A tryptophan in a loop of the small ribosomal subunit protein uS4, from TACK group archaea, marked one end of the site for this minibinder. Beside it ran a helix bearing leucines and a valine, bordered by charged side chains. Every structure and every effect on binding described here was computed rather than measured.

Target sequence: MGDPKRPRKKYETPFKPWDKALLEEELRLVGKYGLRNKRELRRFTAELKRIRDLARKSFGMPEEERNRVISQLVSKLYKMGVIDNPNATADDILKLTVEDLLKRRLQTIVYEKGLAKTIHQARQLIVHGHIVIGDRVVDRPNKIVYRDEEDLVRINPRSPLSNPDHPIWEWRREQAQAGAQAQEGVSQAE

Starting binder sequence: YSEEEMEEIVDEIMNLIIEMMDVAAEKGIDPSFVRDLLSIAYDMLMSGRGYEAIEMLRDILRELR

This is the structural model for those sequences.
Amino acid sequence: MGDPKRPRKKYETPFKPWDKALLEEELRLVGKYGLRNKRELRRFTAELKRIRDLARKSFGMPEEERNRVISQLVSKLYKMGVIDNPNATADDILKLTVEDLLKRRLQTIVYEKGLAKTIHQARQLIVHGHIVIGDRVVDRPNKIVYRDEEDLVRINPRSPLSNPDHPIWEWRREQAQAGAQAQEGVSQAE
Amino acid sequence: YSEEEMEEIVDEIMNLIIEMMDVAAEKGIDPSFVRDLLSIAYDMLMSGRGYEAIEMLRDILRELR
Repeated sequence: MGDPKRPRKKYETPFKPWDKALLEEELRLVGKYGLRNKRELRRFTAELKRIRDLARKSFGMPEEERNRVISQLVSKLYKMGVIDNPNATADDILKLTVEDLLKRRLQTIVYEKGLAKTIHQARQLIVHGHIVIGDRVVDRPNKIVYRDEEDLVRINPRSPLSNPDHPIWEWRREQAQAGAQAQEGVSQAE
Repeated sequence: YSEEEMEEIVDEIMNLIIEMMDVAAEKGIDPSFVRDLLSIAYDMLMSGRGYEAIEMLRDILRELR
């Protein structure tokens, strides 16, 4: 035995939280969603585990209890915007990934709505108080944006950044202009 | 390394690499290099050179800043 990676004695070997493929996937997620550290990601993987554990345990319940438990869980997930089918099944819940949760973070929503050029800018806008949900400033990038709140996410109207002519928005004007030129080029070439 | 010590080393490696991604983004540098560094640091760790990997990453982060 030259390799100390795996104790092979009389007890179960623990899962390897340092498995290379797992660390590489964590790095991918941290980069994609602009997370600041491993702890932020672990918060969401832990929540996913709780969701999956409940769905898995439901298969051992009587049918009436299983239907009630799954219906309550689906209702919660639908309200959070994690799933789009209000009649989802336990199997649908078991197929969820941590990305399905990460997509509901305010930072992700701000980026996906086009309020920020990059996922990193989205985080900066949030922490500096330039983002509101409804009438409230929210400065926490990890805030979960519920389905009914998604359309309420916008630039803080009290921020100088609410001015559409602000220099920070030049990239939007440049992108709109580049897209129009590409559209004209394709039409002309045909 | 003990299981506890291994976890501490891995956590420090990942935190250093994540910090490198943040610094690269601030400077407009493509952070794709961090995947290679993770692979190198991991191989060092599995060869018993975990603290050496940490010091290597700290040195690189210092130069990046």

The binder laid two helices across the target's Trp18, Leu23, Leu27 and Val30, while its aspartates paired with the target's Lys20, Lys38 and Arg42. Each mutant was made from the best design so far, the incumbent, and compared with it.

The first mutant had alanine in place of Val10, which sat in the binder's first helix against the target's Trp18 and Leu23. Neither mutant nor incumbent was predicted to be the better binder, so valine stayed. Alanine reached only Trp18, but new contacts elsewhere, including a salt bridge from binder Glu7 to target Arg42, may have offset the loss.

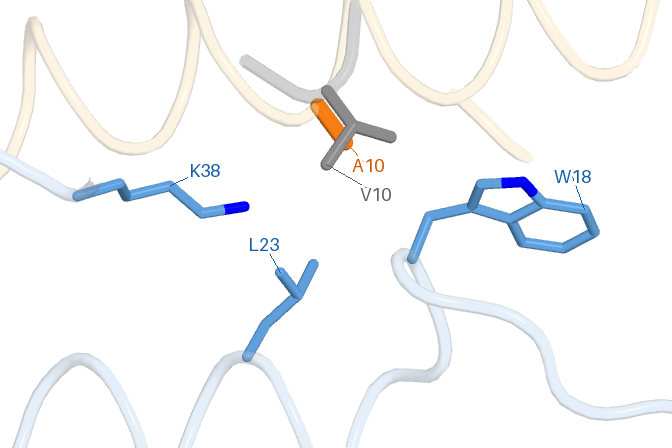
Alanine (orange) in place of the binder's Val10 (gray), with the target's Trp18, Leu23 and Lys38 in blue. In every panel, a dashed line is a polar contact in that particular model; a bond that most other predictions lack is treated as absent in the text.

Next came methionine in place of Ile18, a first-helix residue resting on the target's Val30, Asn37 and Lys38. By prediction, this mutant plausibly bound worse, and it was set aside. It could not be placed reliably on the target; perhaps a flexible chain fitted less well than compact, branched isoleucine.

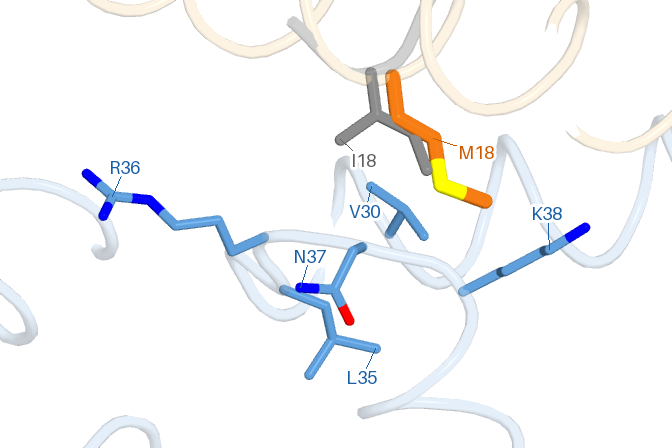
Methionine in place of Ile18, near the target's Val30, Asn37 and Lys38.

In the binder's second helix, glutamate was tried in place of Leu38, which lay against the target's Leu23, Glu24 and Leu27. Binding was expected to fall sharply, and leucine stayed. No dependable structure emerged, but a negative charge would probably be unwelcome between leucines and beside another glutamate.

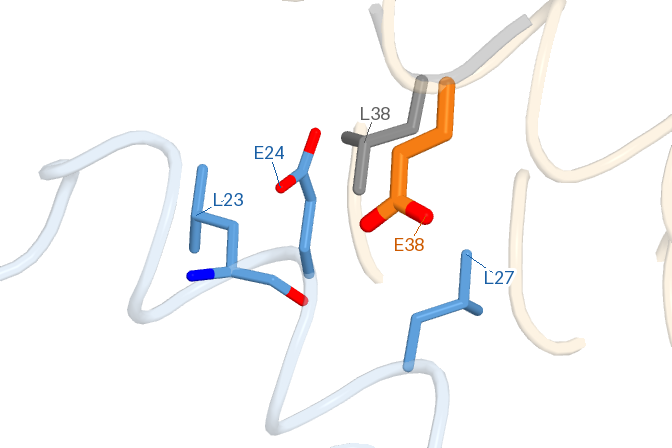
Glutamate in place of Leu38, overlaid on the incumbent's pose by the target's Leu23, Glu24 and Leu27.

One turn along, glutamate went in place of Tyr42, which hydrogen-bonded to the backbone of the target's Trp18 and leaned on Trp18, Lys20 and Leu23. The complex was predicted to form far less readily, so tyrosine remained. The mutant's position was uncertain, though glutamate presumably lacked both the ring's surface and the hydroxyl's reach.

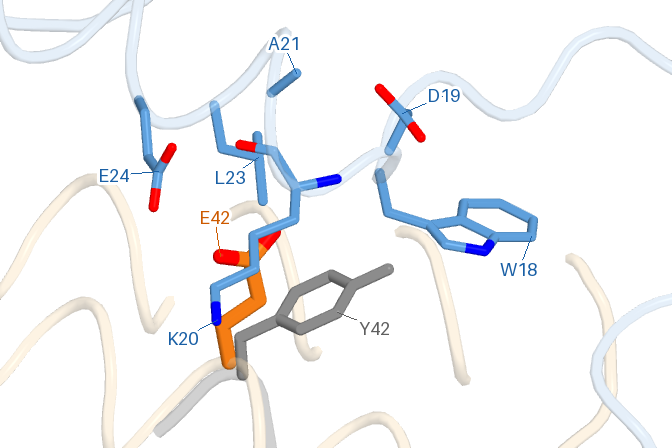
Glutamate in place of Tyr42, overlaid on the incumbent's pose by the target's Trp18, Lys20 and Leu23.

Methionine in place of Leu38 revisited the binder's contact with the target's Leu23, Glu24 and Leu27. Of the two designs, the incumbent was the better predicted binder, and it stood. With no trustworthy model of the mutant complex, one could only infer that leucine's shape mattered as well as its hydrophobicity.

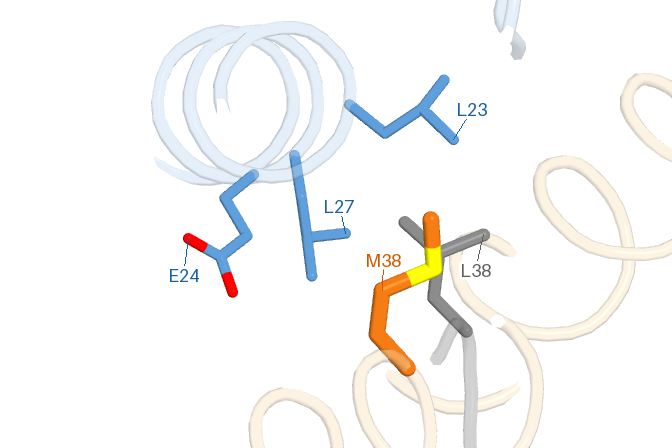
Methionine in place of Leu38, with the target's Leu23, Glu24 and Leu27.

Phenylalanine was then put in place of Arg35, a second-helix residue that only grazed the target's Leu27 and Arg28. The prediction suggested far better binding, and this mutant became the incumbent. The ring settled against both residues. It probably buried more of the leucine, while the mutation also removed a positive charge from beside the target's arginine.

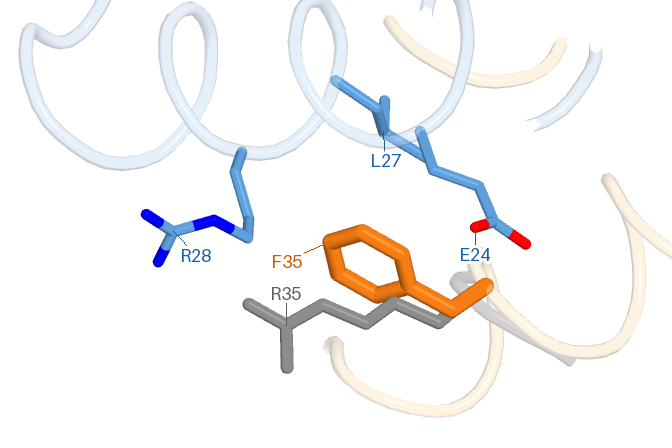
Phenylalanine in place of Arg35, with the target's Glu24, Leu27 and Arg28.

Back in the first helix, lysine went in place of Met6, which touched the target's Trp18. Binding was expected to fall, and methionine was retained. Lysine still met the tryptophan, so the contacts alone did not explain the result; partly shielding its charge from water may have carried a cost.

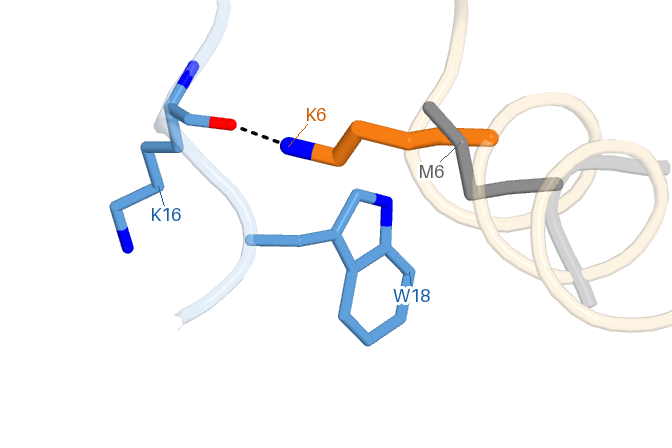
Lysine in place of Met6, near the target's Lys16 and Trp18.

The next mutant had tryptophan in place of Asp11, which in the incumbent formed a salt bridge from the first helix to the target's Lys38. The complex was computed to form about as readily, and aspartate stayed. The indole lay along the target's Lys38, Arg39 and Arg42, apparently trading an ion pair for packing of similar worth.

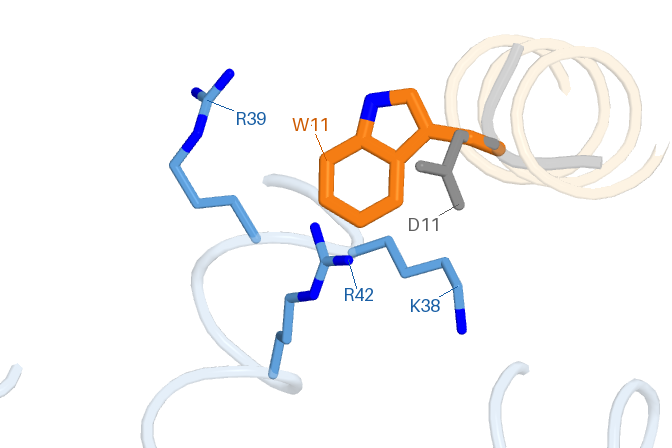
Tryptophan in place of Asp11, with the target's Lys38, Arg39 and Arg42.

Arginine was tried in place of Tyr42, whose ring now met the target's Asp19, Lys20 and Leu23 and whose hydrogen bond to the Trp18 backbone persisted. The incumbent was by far the better predicted binder and was kept. Arginine preserved that bond but packed only against Lys20, and nearby contacts shifted. The bond alone therefore seemed insufficient without the aromatic ring.

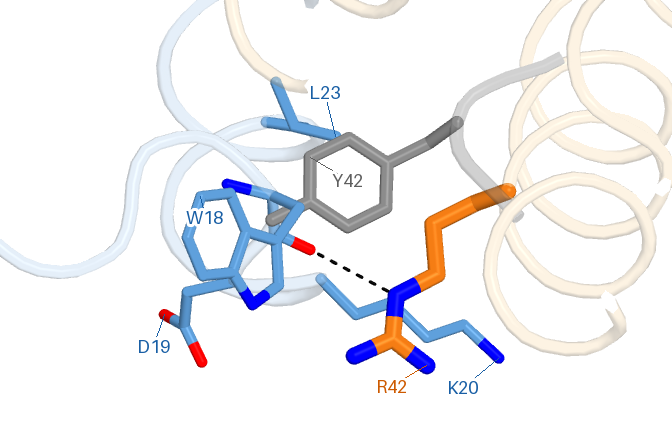
Arginine in place of Tyr42, with the target's Trp18, Asp19, Lys20 and Leu23.

Glutamate followed in place of Ile18, then in contact with the target's Val30 and Asn37. As modelled, this mutant plausibly bound far worse, and it was dropped. Its placement was unresolved, but pressing a carboxylate against valine would likely cost hydration and give no hydrophobic packing in return.

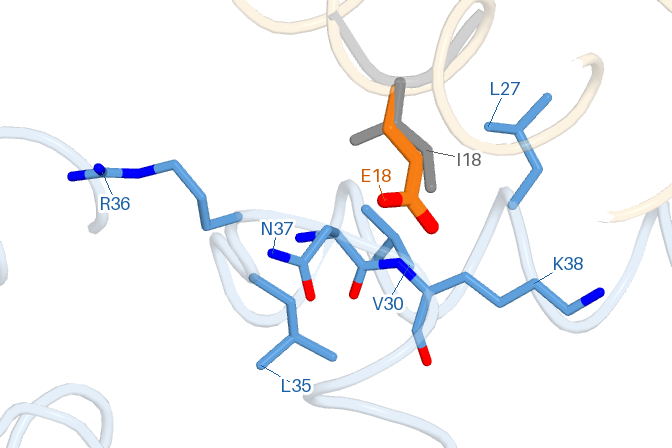
Glutamate in place of Ile18, overlaid on the incumbent's pose by the target's Val30 and Asn37.

Aspartate in place of Leu38 changed the side chain facing the target's Leu23, Glu24 and Leu27. Binding was expected to fall steeply, leaving the incumbent unchanged. No reliable arrangement was found. Aspartate branches much as leucine does, which suggested that a similar outline could not make up for a charge on this largely nonpolar patch.

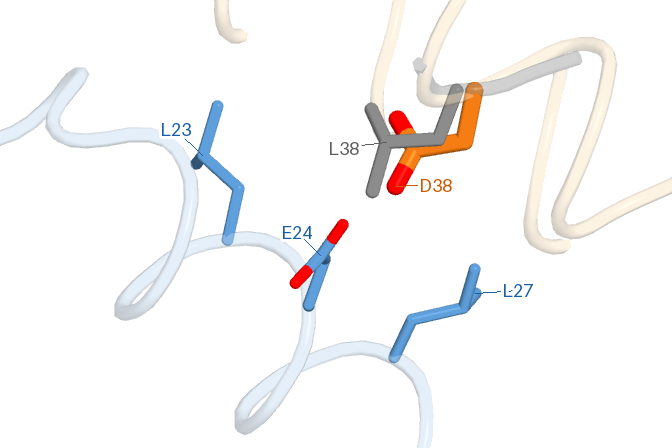
Aspartate in place of Leu38, overlaid on the incumbent's pose by the target's Leu23, Glu24 and Leu27.

Late in the first helix, tryptophan went in place of Asp22, which made only glancing contact with the target's Leu35, Arg36 and His120. The complex was predicted to form more readily, and this mutant, still carrying Phe35, became the incumbent. Tryptophan spread across the target's Gly34, Arg36, His120 and Arg123 and hydrogen-bonded to the Leu35 backbone. Elsewhere, binder Asn15 bonded to the backbone of target Lys38, while target Arg36 gained packing from binder Ile18 and a salt bridge from binder Glu19. The large ring probably filled a gap and seated the helix against the target's loop.

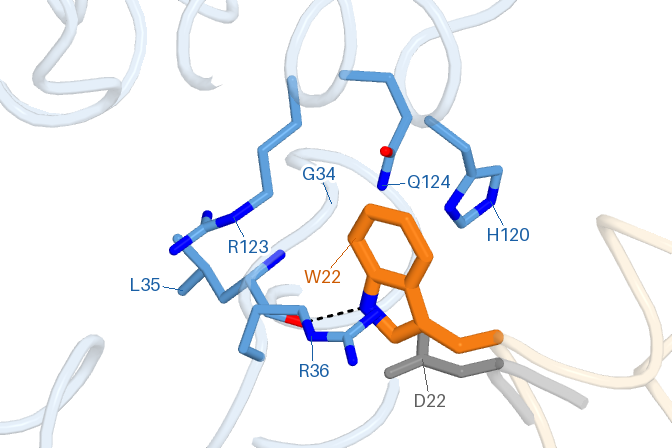
Tryptophan in place of Asp22, with the target's Gly34, Leu35, Arg36, His120 and Arg123.

Threonine was tried in place of Ser2, a binder loop residue with no lasting hold on the target. Neither design emerged as the better predicted binder, and serine stayed. Threonine made no consistent contact either, as seemed natural for a conservative mutation outside the interface.

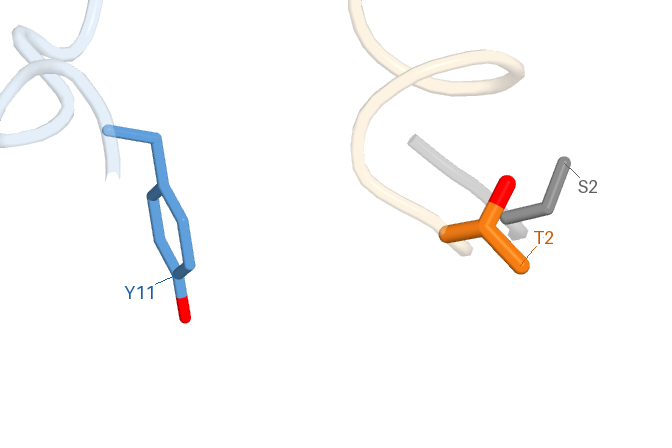
Threonine in place of Ser2, shown with the target's Tyr11.

Next door, glycine went in place of Glu3, which touched the target's Trp18 from the start of the first helix. The prediction suggested much the same binding, and the mutation was not kept. Glycine lost the contact, implying that it had contributed little.

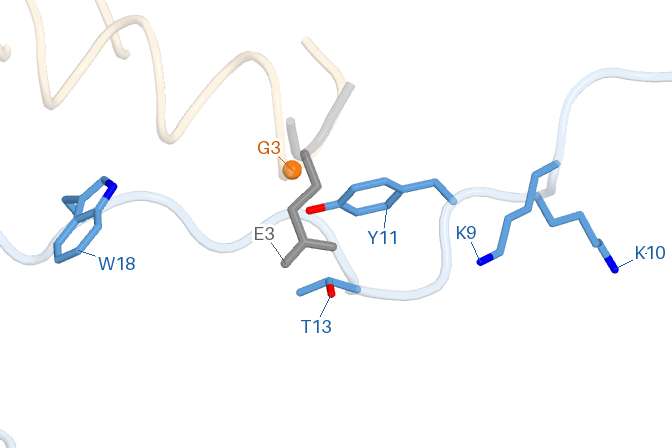
Glycine in place of Glu3, with the target's Lys10, Tyr11 and Trp18.

Leucine was put in place of Ile18, which by now lay against the target's Val30, Arg36 and Asn37. Binding was expected to fall greatly, so isoleucine remained. Leucine missed Arg36, and the binder's Met14 and Asn15 lost their contacts with the target's Lys38. Moving a branch by one carbon apparently disturbed the fit along that loop.

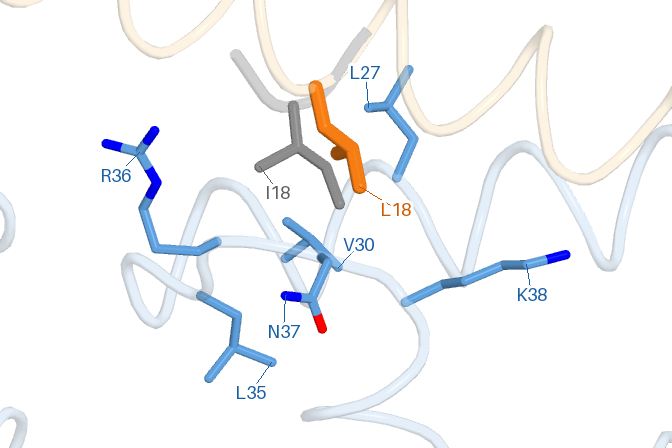
Leucine in place of Ile18, with the target's Val30, Arg36, Asn37 and Lys38.

Another first-helix mutant had methionine in place of Glu7, which rested on the target's Trp18. The modelled complex formed about as readily, and the incumbent stood. Methionine reached the target's Pro17 as well, but binder Asn15 lost its bond to the backbone of target Lys38, and the changes may have cancelled.

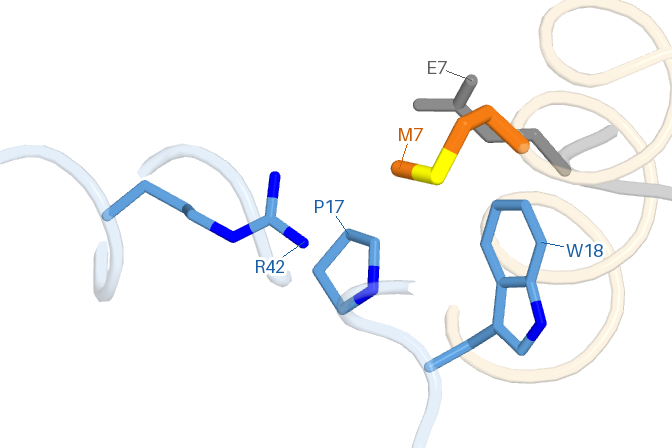
Methionine in place of Glu7, with the target's Pro17, Trp18 and Arg42.

Glutamine went in place of Met21, which reached from the first helix to the target's Leu27 and Gly31. Prediction favored neither design, so methionine stayed. Glutamine retained only the Leu27 contact; its similar length perhaps let it cover the leucine while leaving its amide in water.

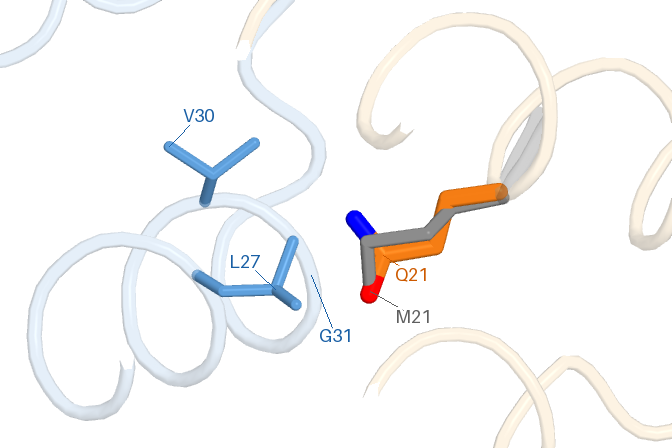
Glutamine in place of Met21, with the target's Leu27, Val30 and Gly31.

Proline in place of Glu3 returned to the binder's helix tip, where glutamate met the target's Trp18. As computed, the mutant plausibly bound about the same, and it was not adopted. Proline merely brushed the tryptophan, while binder Asp43 gained a salt bridge to target Lys20. A helix's first turn often accommodates proline, which may explain the tolerance.

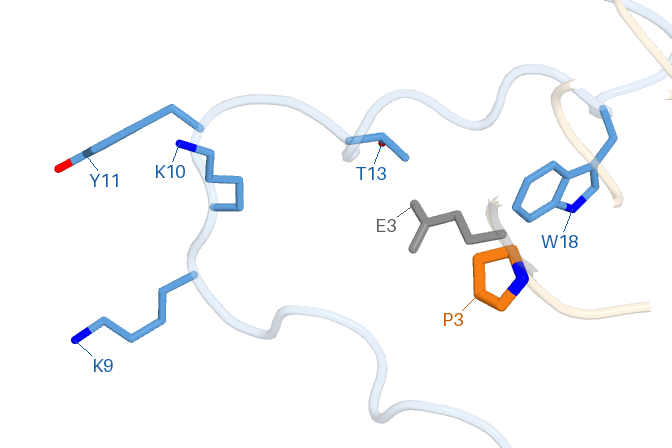
Proline in place of Glu3, with the target's Lys10, Tyr11 and Trp18.

The best design overall thus carried phenylalanine in place of Arg35 and tryptophan in place of Asp22. It was predicted to bind far better than the starting binder, and its interface was modelled with confidence.

Final binder sequence: YSEEEMEEIVDEIMNLIIEMMWVAAEKGIDPSFVFDLLSIAYDMLMSGRGYEAIEMLRDILRELR

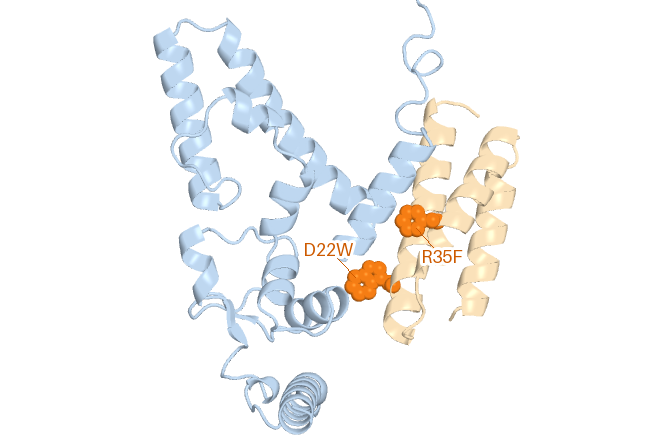
The whole final complex, with the target pale blue, the binder pale orange and the side chains that differ from the start as orange spheres.

The predictions favored a binder with closely fitted nonpolar side chains over the target's Leu23, Leu27 and Val30. Among the residues tried, that meant isoleucine at binder position 18 and leucine at 38, where even hydrophobic substitutes fared worse. They also favored aromatic rings around this core: tyrosine at binder position 42 to combine packing with a bond to the target's Trp18 backbone, phenylalanine at 35 to cover the target's Leu27 and Arg28, and tryptophan at 22 to span the target's Arg36 and His120. At binder position 6, methionine suited the target's tryptophan better than lysine did.

Binder positions 2, 3, 7, 10, 11 and 21 tolerated the mutations tried, so a visible contact was not always an important one. What the predictions counselled against was acidic side chains at binder positions 18, 38 and 42, lysine at 6, arginine at 35 or 42, and any assumption that one hydrophobic side chain could stand in for another in the core.